# An antibody Fv against a beta/gamma crystallin domain protein

The target is a beta/gamma crystallin 'Greek key' domain-containing protein.

Target sequence: MDGGRQAKLSWKKVAFLLGAAVGLGFALPAHTPTSNQLYVYEHINYGGAYIRWDGIRDISDLRSYNTGALGTPNWNDRISSFKVGSDLKVIFYEHINYKGASWTVTGPASIPSLVPNGWNDRASSLRTVPK

Starting Fv, numbered sequentially along each chain: VH: EVQLQESGPSLVKPSQTLSLTCSVTGDSISKGEWSWIRKFPGNKLEYMGYIAVDGFTNYHPSLKSRISITRDTSKNQHYLQLSSVTTEDTATYYCANDEQYYWGEGTLVTVSA VL: DIVLTQSPATLSVTPGDSVSLSCRASQSLRSFLHWYQQKSHESPRLLIKYAKTLVSGIPSRFSGSGSGTDFTLSINSVETEDFGMYFCQQLARRPFTFGGGTKLEIK

The predicted pose of the binder on its target:
Amino acid sequence: MDGGRQAKLSWKKVAFLLGAAVGLGFALPAHTPTSNQLYVYEHINYGGAYIRWDGIRDISDLRSYNTGALGTPNWNDRISSFKVGSDLKVIFYEHINYKGASWTVTGPASIPSLVPNGWNDRASSLRTVPK
Amino acid sequence: EVQLQESGPSLVKPSQTLSLTCSVTGDSISKGEWSWIRKFPGNKLEYMGYIAVDGFTNYHPSLKSRISITRDTSKNQHYLQLSSVTTEDTATYYCANDEQYYWGEGTLVTVSA
Amino acid sequence: DIVLTQSPATLSVTPGDSVSLSCRASQSLRSFLHWYQQKSHESPRLLIKYAKTLVSGIPSRFSGSGSGTDFTLSINSVETEDFGMYFCQQLARRPFTFGGGTKLEIK
């Protein structure tokens, strides 16, 4: 018709880092989040698998989101670093369904390790909300 | 290429339950968030709600007591049920992904005695 | 609920004209606004996401601007295929509401 149809691969935009981690050298992803984006990473310093969410999101159970990595099959208790855009706040929750302790970070922020905050590998649910 | 197609009855009587199916081809619905939107006579659009990857649902507050969005990942389909319909529920119903990147063709549902 | 007011309700133009369509929000959206086109007997088509980002496959004559409460969709040199309805939608606070639309029609 009017050529408005598009290949839809938006969840494939949640992609693994390229194989620069195969021992030939490290290629850190050059992600700079837009104002409405959240990137979360499996390892500190923005390493390992990642997922990107756009906009206002309600992620009630990170167990439903696959990393694509054999050793860490889902995102529950796996977030070690993140970047959040300038129009968002991210709220991490200790338990699924937005329960337990919570931690709010107002964008823009690039947090290379959750260890100093006591949140490494701890989030089970999260929300993004407008700043 | 992802395609969405709505199906279900075009005529529903008041007080009945409106039931629609969205069939998705070209990708798995288990990886996405899927929504329903309706367009009333007079070009008014209303976002009805969605179902997330984890099964979480969020509904328009005015519909909360009457709406259910569910899915069957084995059939690659998601569903809308709207109970206790009135003539004010007459609209064209669309299914879409939550980023609204892909929309179905829409199906007109008329609520009439 | 956030109210979106689109103006004008109808805009009559000749192909080749450049136009701007307005969407005003009852409270700040920051950048959380999308623009859609809907032609007769078609489904809505996303044109601009998050106020300013042109969707892949949409002609570059379309652009979005604004933040906060005032947003504009611009069409540089309108083509005959551009006539139809244009809607804005806010994605800042649930429920995600739409504007009432602007009809772009041939003069």

All structures and binding effects here are computed, and only experiments could confirm them.

## The light-chain arginines and the base of CDR-H3

Q: Heavy N97 grazes target K8, and light R94 forms a salt bridge with target D58. Is the mutant with heavy N97->Q and light R94->V predicted to bind more strongly than the starting design?

A: No, it appears to bind far more weakly, and no reliable pose emerges. Valine cannot pair with aspartate, a plausible cause, but the mutations' effects cannot be separated. Neither is kept.

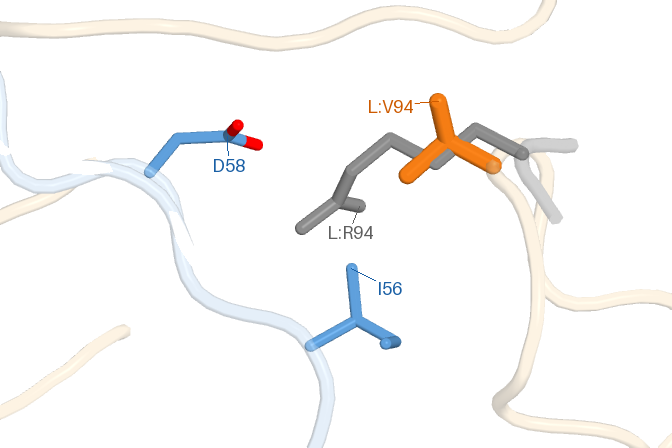
Light R94->V overlaid on the earlier pose near target I56 and D58, with the old side chain gray, the new one orange and target residues blue. Only one of the repeated predictions is pictured each time, with dashes for its possible hydrogen bonds; the description keeps to bonds found in a majority of the models.

Q: Light R30 pairs with target D87 but also lies against the like-charged target K131. What is the predicted outcome of light R30->Y?

A: No meaningful shift, so it is not kept. In an adjusted pose, tyrosine rests on target D87, P130 and K131 and hydrogen-bonds to the K131 backbone. Added packing and reduced repulsion may just offset the lost salt bridge.

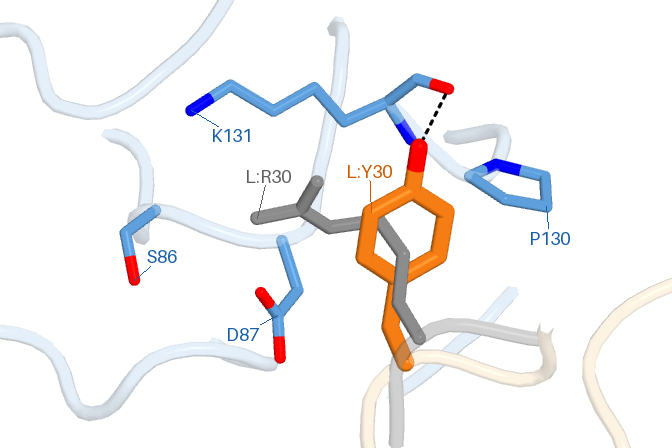
Light R30->Y beside target D87, P130 and K131.

Q: Heavy Y102 leans on target K8. Is heavy Y102->I expected to give a poorer binder?

A: No, a better one is predicted, and it becomes the best design so far. Isoleucine makes no lasting target contact, but the pose shifts. Heavy D54 reaches target Y65, heavy D98 trades its salt bridge with target R57 for a backbone hydrogen bond, and heavy D27 and W34 stop packing against target W11. The benefit is probably indirect.

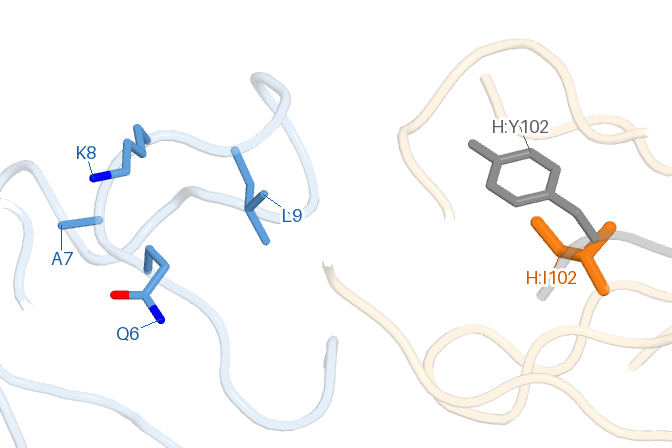
Heavy Y102->I near target Q6, A7, K8 and L9.

## CDR-H1 and CDR-H2 around target R57 and D58

Q: Heavy Y50 hydrogen-bonds to target D58. Suppose heavy Y50->H is introduced. What happens to binding?

A: It is predicted to weaken greatly, so tyrosine stays. Histidine makes no stable target contact, and heavy N58 bonds to target D58 instead. That exchange does not explain so large a loss.

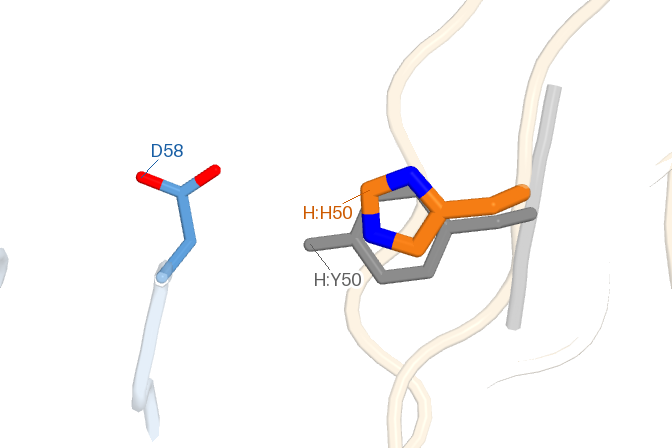
Heavy Y50->H with target D58.

Q: Heavy E33 forms a salt bridge with target R57. Is predicted binding worse or better with heavy E33->D?

A: Neither; it is about unchanged, and glutamate stays. The shorter aspartate still reaches target R57, suggesting that charge matters more here than length.

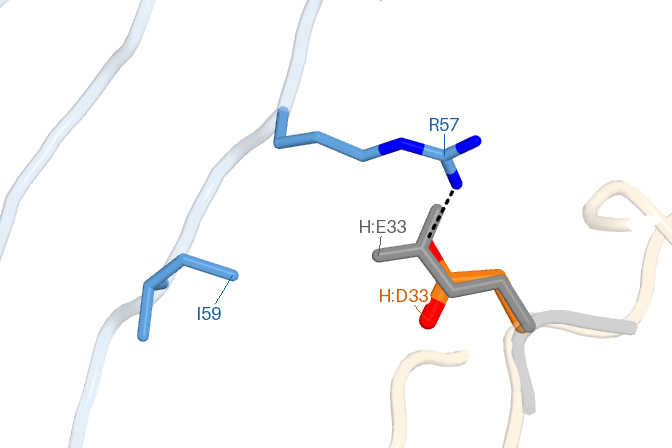
Heavy E33->D beside target R57 and I59.

Q: Heavy D54 hydrogen-bonds to target S60 and the backbone of S60 and D61, while heavy F56 lies against target D58, S60 and Y98. Is it true that heavy D54->H with F56->R would impair recognition?

A: True, the predicted impairment is severe, and both are discarded. No dependable pose is found. Replacing a small hydrogen-bond acceptor and an aromatic ring may disrupt the fit around target S60, though neither change is isolated.

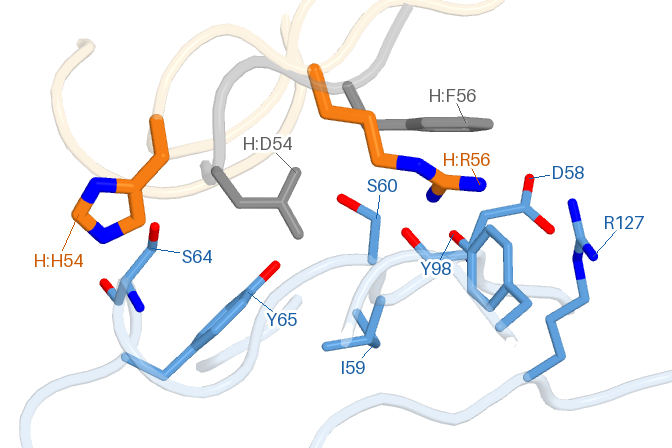
Heavy D54->H and F56->R overlaid on the earlier pose near target D58, S60, Y65 and Y98.

Q: Heavy E33 pairs with target R57, whereas heavy A52 has no regular partner. Is heavy E33->D with A52->N predicted to strengthen binding?

A: No, it appears comparable, and neither is kept. The salt bridge survives and asparagine bonds to the backbone of target D58. That bond may only repay the cost of taking a polar group out of water.

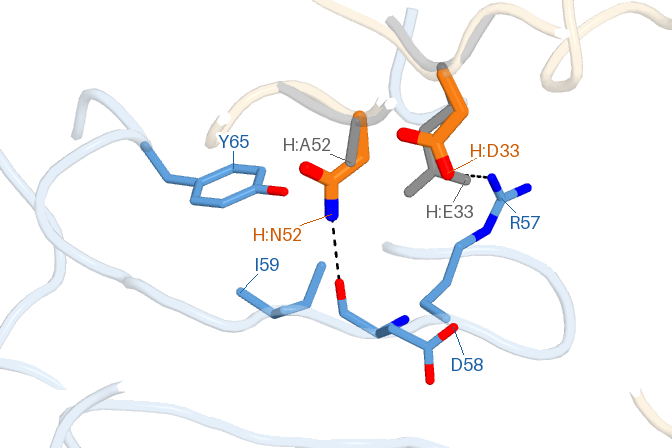
Heavy E33->D and A52->N near target R57, D58, I59 and Y65.

## The light-chain loops and their heavy-chain neighbors

Q: Heavy Y50 bonds to target D58. Light R30 pairs with target D87, touches K131 and bonds to the S86 backbone. What is the computed outcome of heavy Y50->N with light R30->F?

A: No real shift, and neither is kept. Phenylalanine covers target D87, P130 and K131, while heavy N58 again takes over the bond to target D58. Either the bond from heavy Y50 is dispensable and histidine is a particular misfit, or phenylalanine masks a loss.

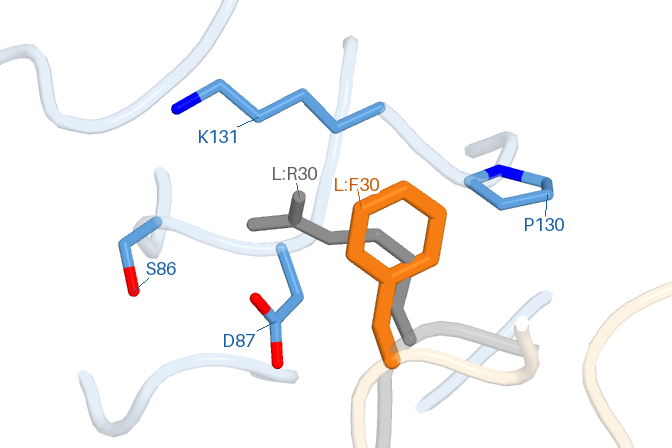
Light R30->F beside target S86, D87, P130 and K131.

Q: Heavy E99 touches target M1, and light F32 nestles among target N36, G55, I56, D87, L88 and P130. Does heavy E99->D with light F32->P give a poorer binder than the best design so far?

A: Yes, a far poorer one is predicted, with no trustworthy pose, and both are dropped. Proline is the likelier cause, since it removes a well-surrounded ring and constrains the loop backbone, but it is not tested alone.

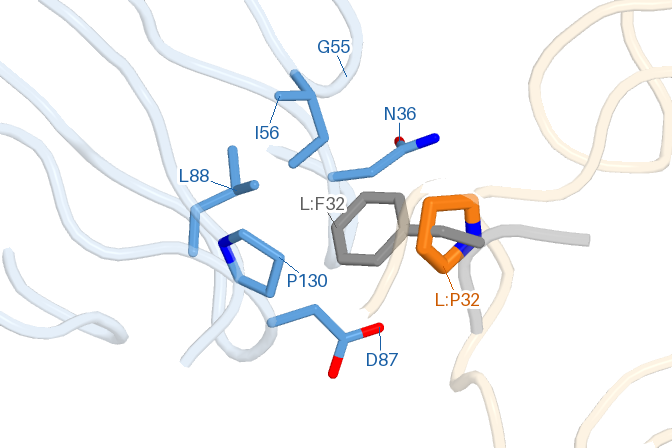
Light F32->P among target N36, G55, I56, D87, L88 and P130.

Q: Heavy Q100 only brushes target M1. Suppose heavy Q100->E is introduced. What happens to binding?

A: Little change is expected, and glutamine stays. Glutamate merely skims target R5, probably too loosely for its charge to count.

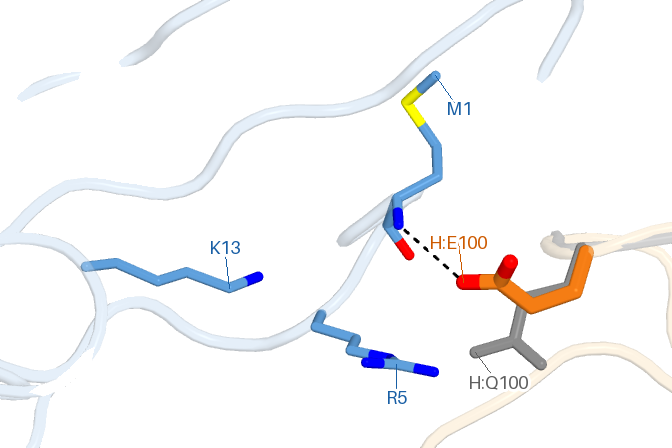
Heavy Q100->E with target M1, R5 and K13.

Q: Light R30 contacts target S86, D87 and K131, and light R93 rests on target P130. Is modelled binding worse or better with light R30->Y and R93->Y?

A: Better, and this mutant becomes the best design so far. Both tyrosines lie against target P130, and light Y30 also touches target D87 and bonds to the K131 backbone. Heavy Y101 gains a hydrogen bond to target R57, and light S31 a backbone one to target D87.

Aromatic rings suit proline, and shedding positive charge near target K131 may help. Light R30->Y alone is neutral in the starting design, so the gain could reflect light R93->Y, the pairing, or the heavy I102 background.

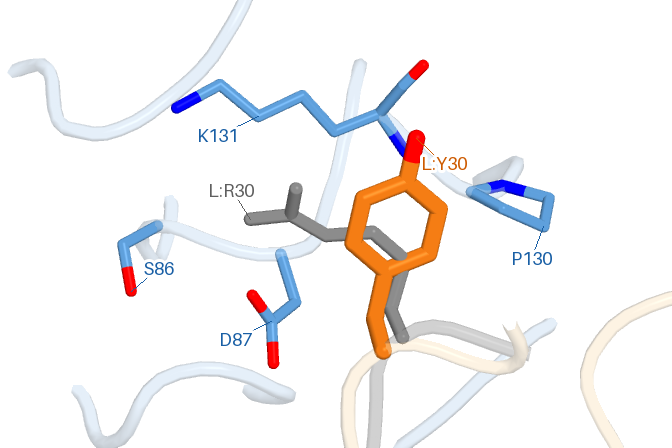
Light R30->Y with target S86, D87, P130 and K131.

## CDR-H3 and the surrounding contacts

Q: Heavy E99 now just grazes target R57, and heavy Q100 has no consistent contact. Is it true that heavy E99->D with Q100->E would impair recognition?

A: Not true; predicted recognition holds steady, and neither is kept. Their contacts stay equally sparse, so these side chains probably contribute little.

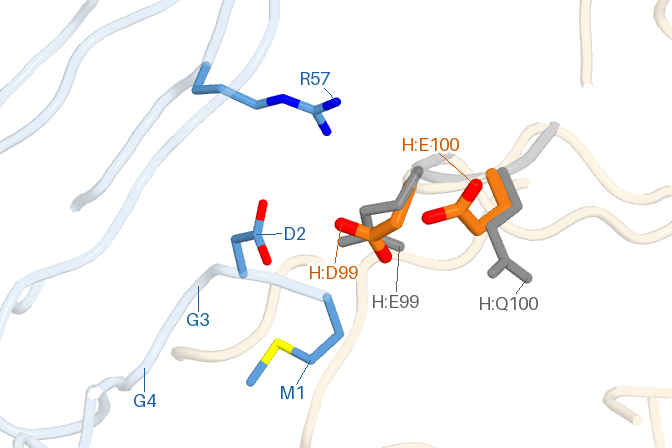
Heavy E99->D and Q100->E near target M1 to G4 and R57.

Q: Heavy F56 lies against target D58, S60 and Y98, while heavy N97 has no lasting target contact. Is heavy F56->E with N97->I predicted to strengthen binding?

A: No, it appears weaker, and both are dropped. Glutamate bonds to target Y98 and isoleucine remains unengaged. In the shifted pose, heavy Y50 loses its bond to target D58 and heavy D54 its packing on target D61 and Y65. Heavy E99 gains a salt bridge to target R57, and light Y50 a bond to the target G55 backbone. An acid beside target D58 may be repelled, though isoleucine could also contribute.

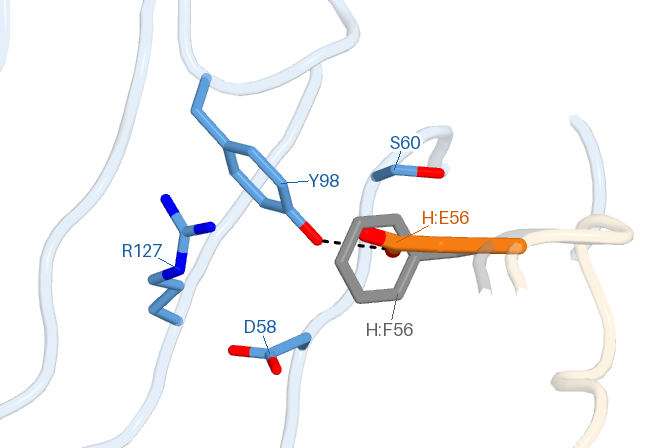
Heavy F56->E beside target D58, S60, Y98 and R127.

Q: Heavy N97 lacks a steady partner, and light Y30 covers target D87, P130 and K131, bonding to the K131 backbone. What is the predicted outcome of heavy N97->Y with light Y30->M?

A: A reduction, so neither is kept. Methionine retains the packing without the hydrogen bond, and the new tyrosine scarcely reaches target M1. As the pose moves, heavy E99 pairs with target R57, but heavy D98 and Y101 lose their bonds to it, and light S31 loses its backbone bond to target D87. Either mutation could be unsettling this network.

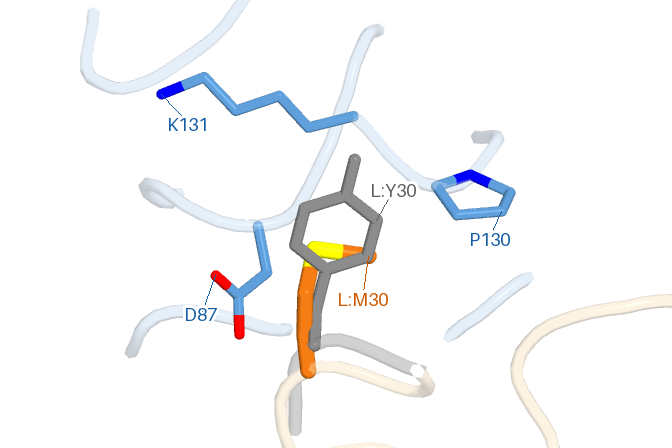
Light Y30->M beside target D87, P130 and K131.

Q: Heavy F56 contacts target D58, S60 and Y98, and heavy E99 brushes target R57. Does heavy F56->G with E99->D give a poorer binder?

A: No, a roughly equivalent one is predicted, and neither is kept. Glycine loses the ring's contacts and the pose shifts, costing heavy Y50 its bond to target D58 and heavy D54 part of its hold on target S60. The new aspartate forms a salt bridge with target R57, which may compensate.

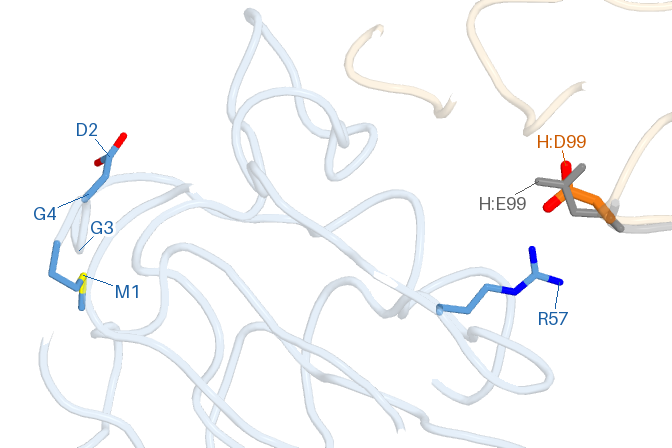
Heavy E99->D near target M1 to G4 and R57.

Q: Light R94 pairs with target D58. Suppose light R94->E is introduced. What happens to binding?

A: It is predicted to weaken sharply, so arginine stays. The Fv adopts a different pose, with glutamate paired to target R57. Reversing the charge probably turns attraction to target D58 into repulsion, and the new salt bridge does not make up for it.

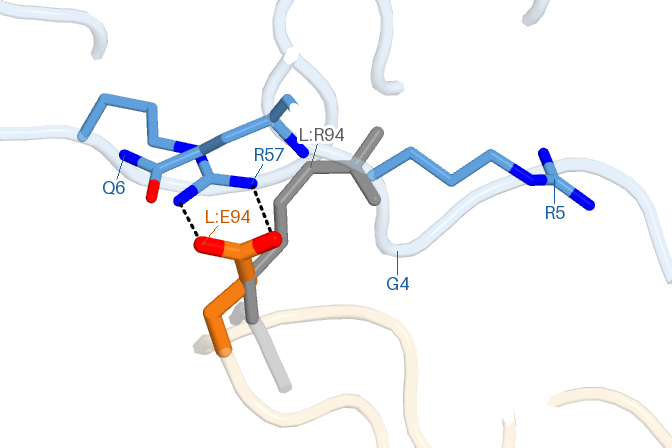
Light R94->E near target G4, R5, Q6 and R57, with the earlier binder overlaid on the new pose.

## The interface as a whole

The best design overall carries heavy Y102->I, light R30->Y and light R93->Y, and is predicted to bind far better than the start.

Its sequence: VH: EVQLQESGPSLVKPSQTLSLTCSVTGDSISKGEWSWIRKFPGNKLEYMGYIAVDGFTNYHPSLKSRISITRDTSKNQHYLQLSSVTTEDTATYYCANDEQYIWGEGTLVTVSA VL: DIVLTQSPATLSVTPGDSVSLSCRASQSLYSFLHWYQQKSHESPRLLIKYAKTLVSGIPSRFSGSGSGTDFTLSINSVETEDFGMYFCQQLAYRPFTFGGGTKLEIK

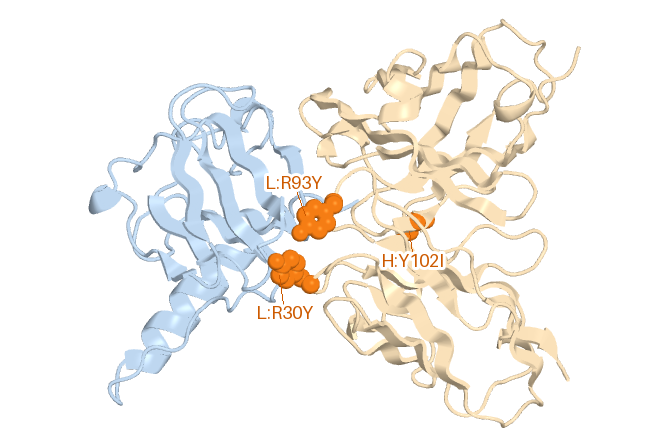
The final complex, with the target pale blue, the binder pale orange and side chains that differ from the start as orange spheres.

The predictions favor complementary charges at target R57 and D58: either acid at heavy 33 and arginine at light 94, supported by hydrogen bonds from heavy Y50, D98 and Y101. Around target P130 they favor aromatic rings at light 30, 32 and 93, with light S31 bonding to target D87 and light Y50 against target N36. Heavy V53 and D54 supply packing and hydrogen bonds between target S60 and Y65, while heavy 102 fares better as isoleucine despite lacking a steady contact.

They disfavor an acid at light 94 and histidine at heavy 50. Paired mutations argue, less certainly, against proline at light 32, histidine at heavy 54, charged residues at heavy 56 and replacing heavy N97. An added hydrogen bond or salt bridge is no guarantee of a predicted gain, so each must be weighed against what changes elsewhere.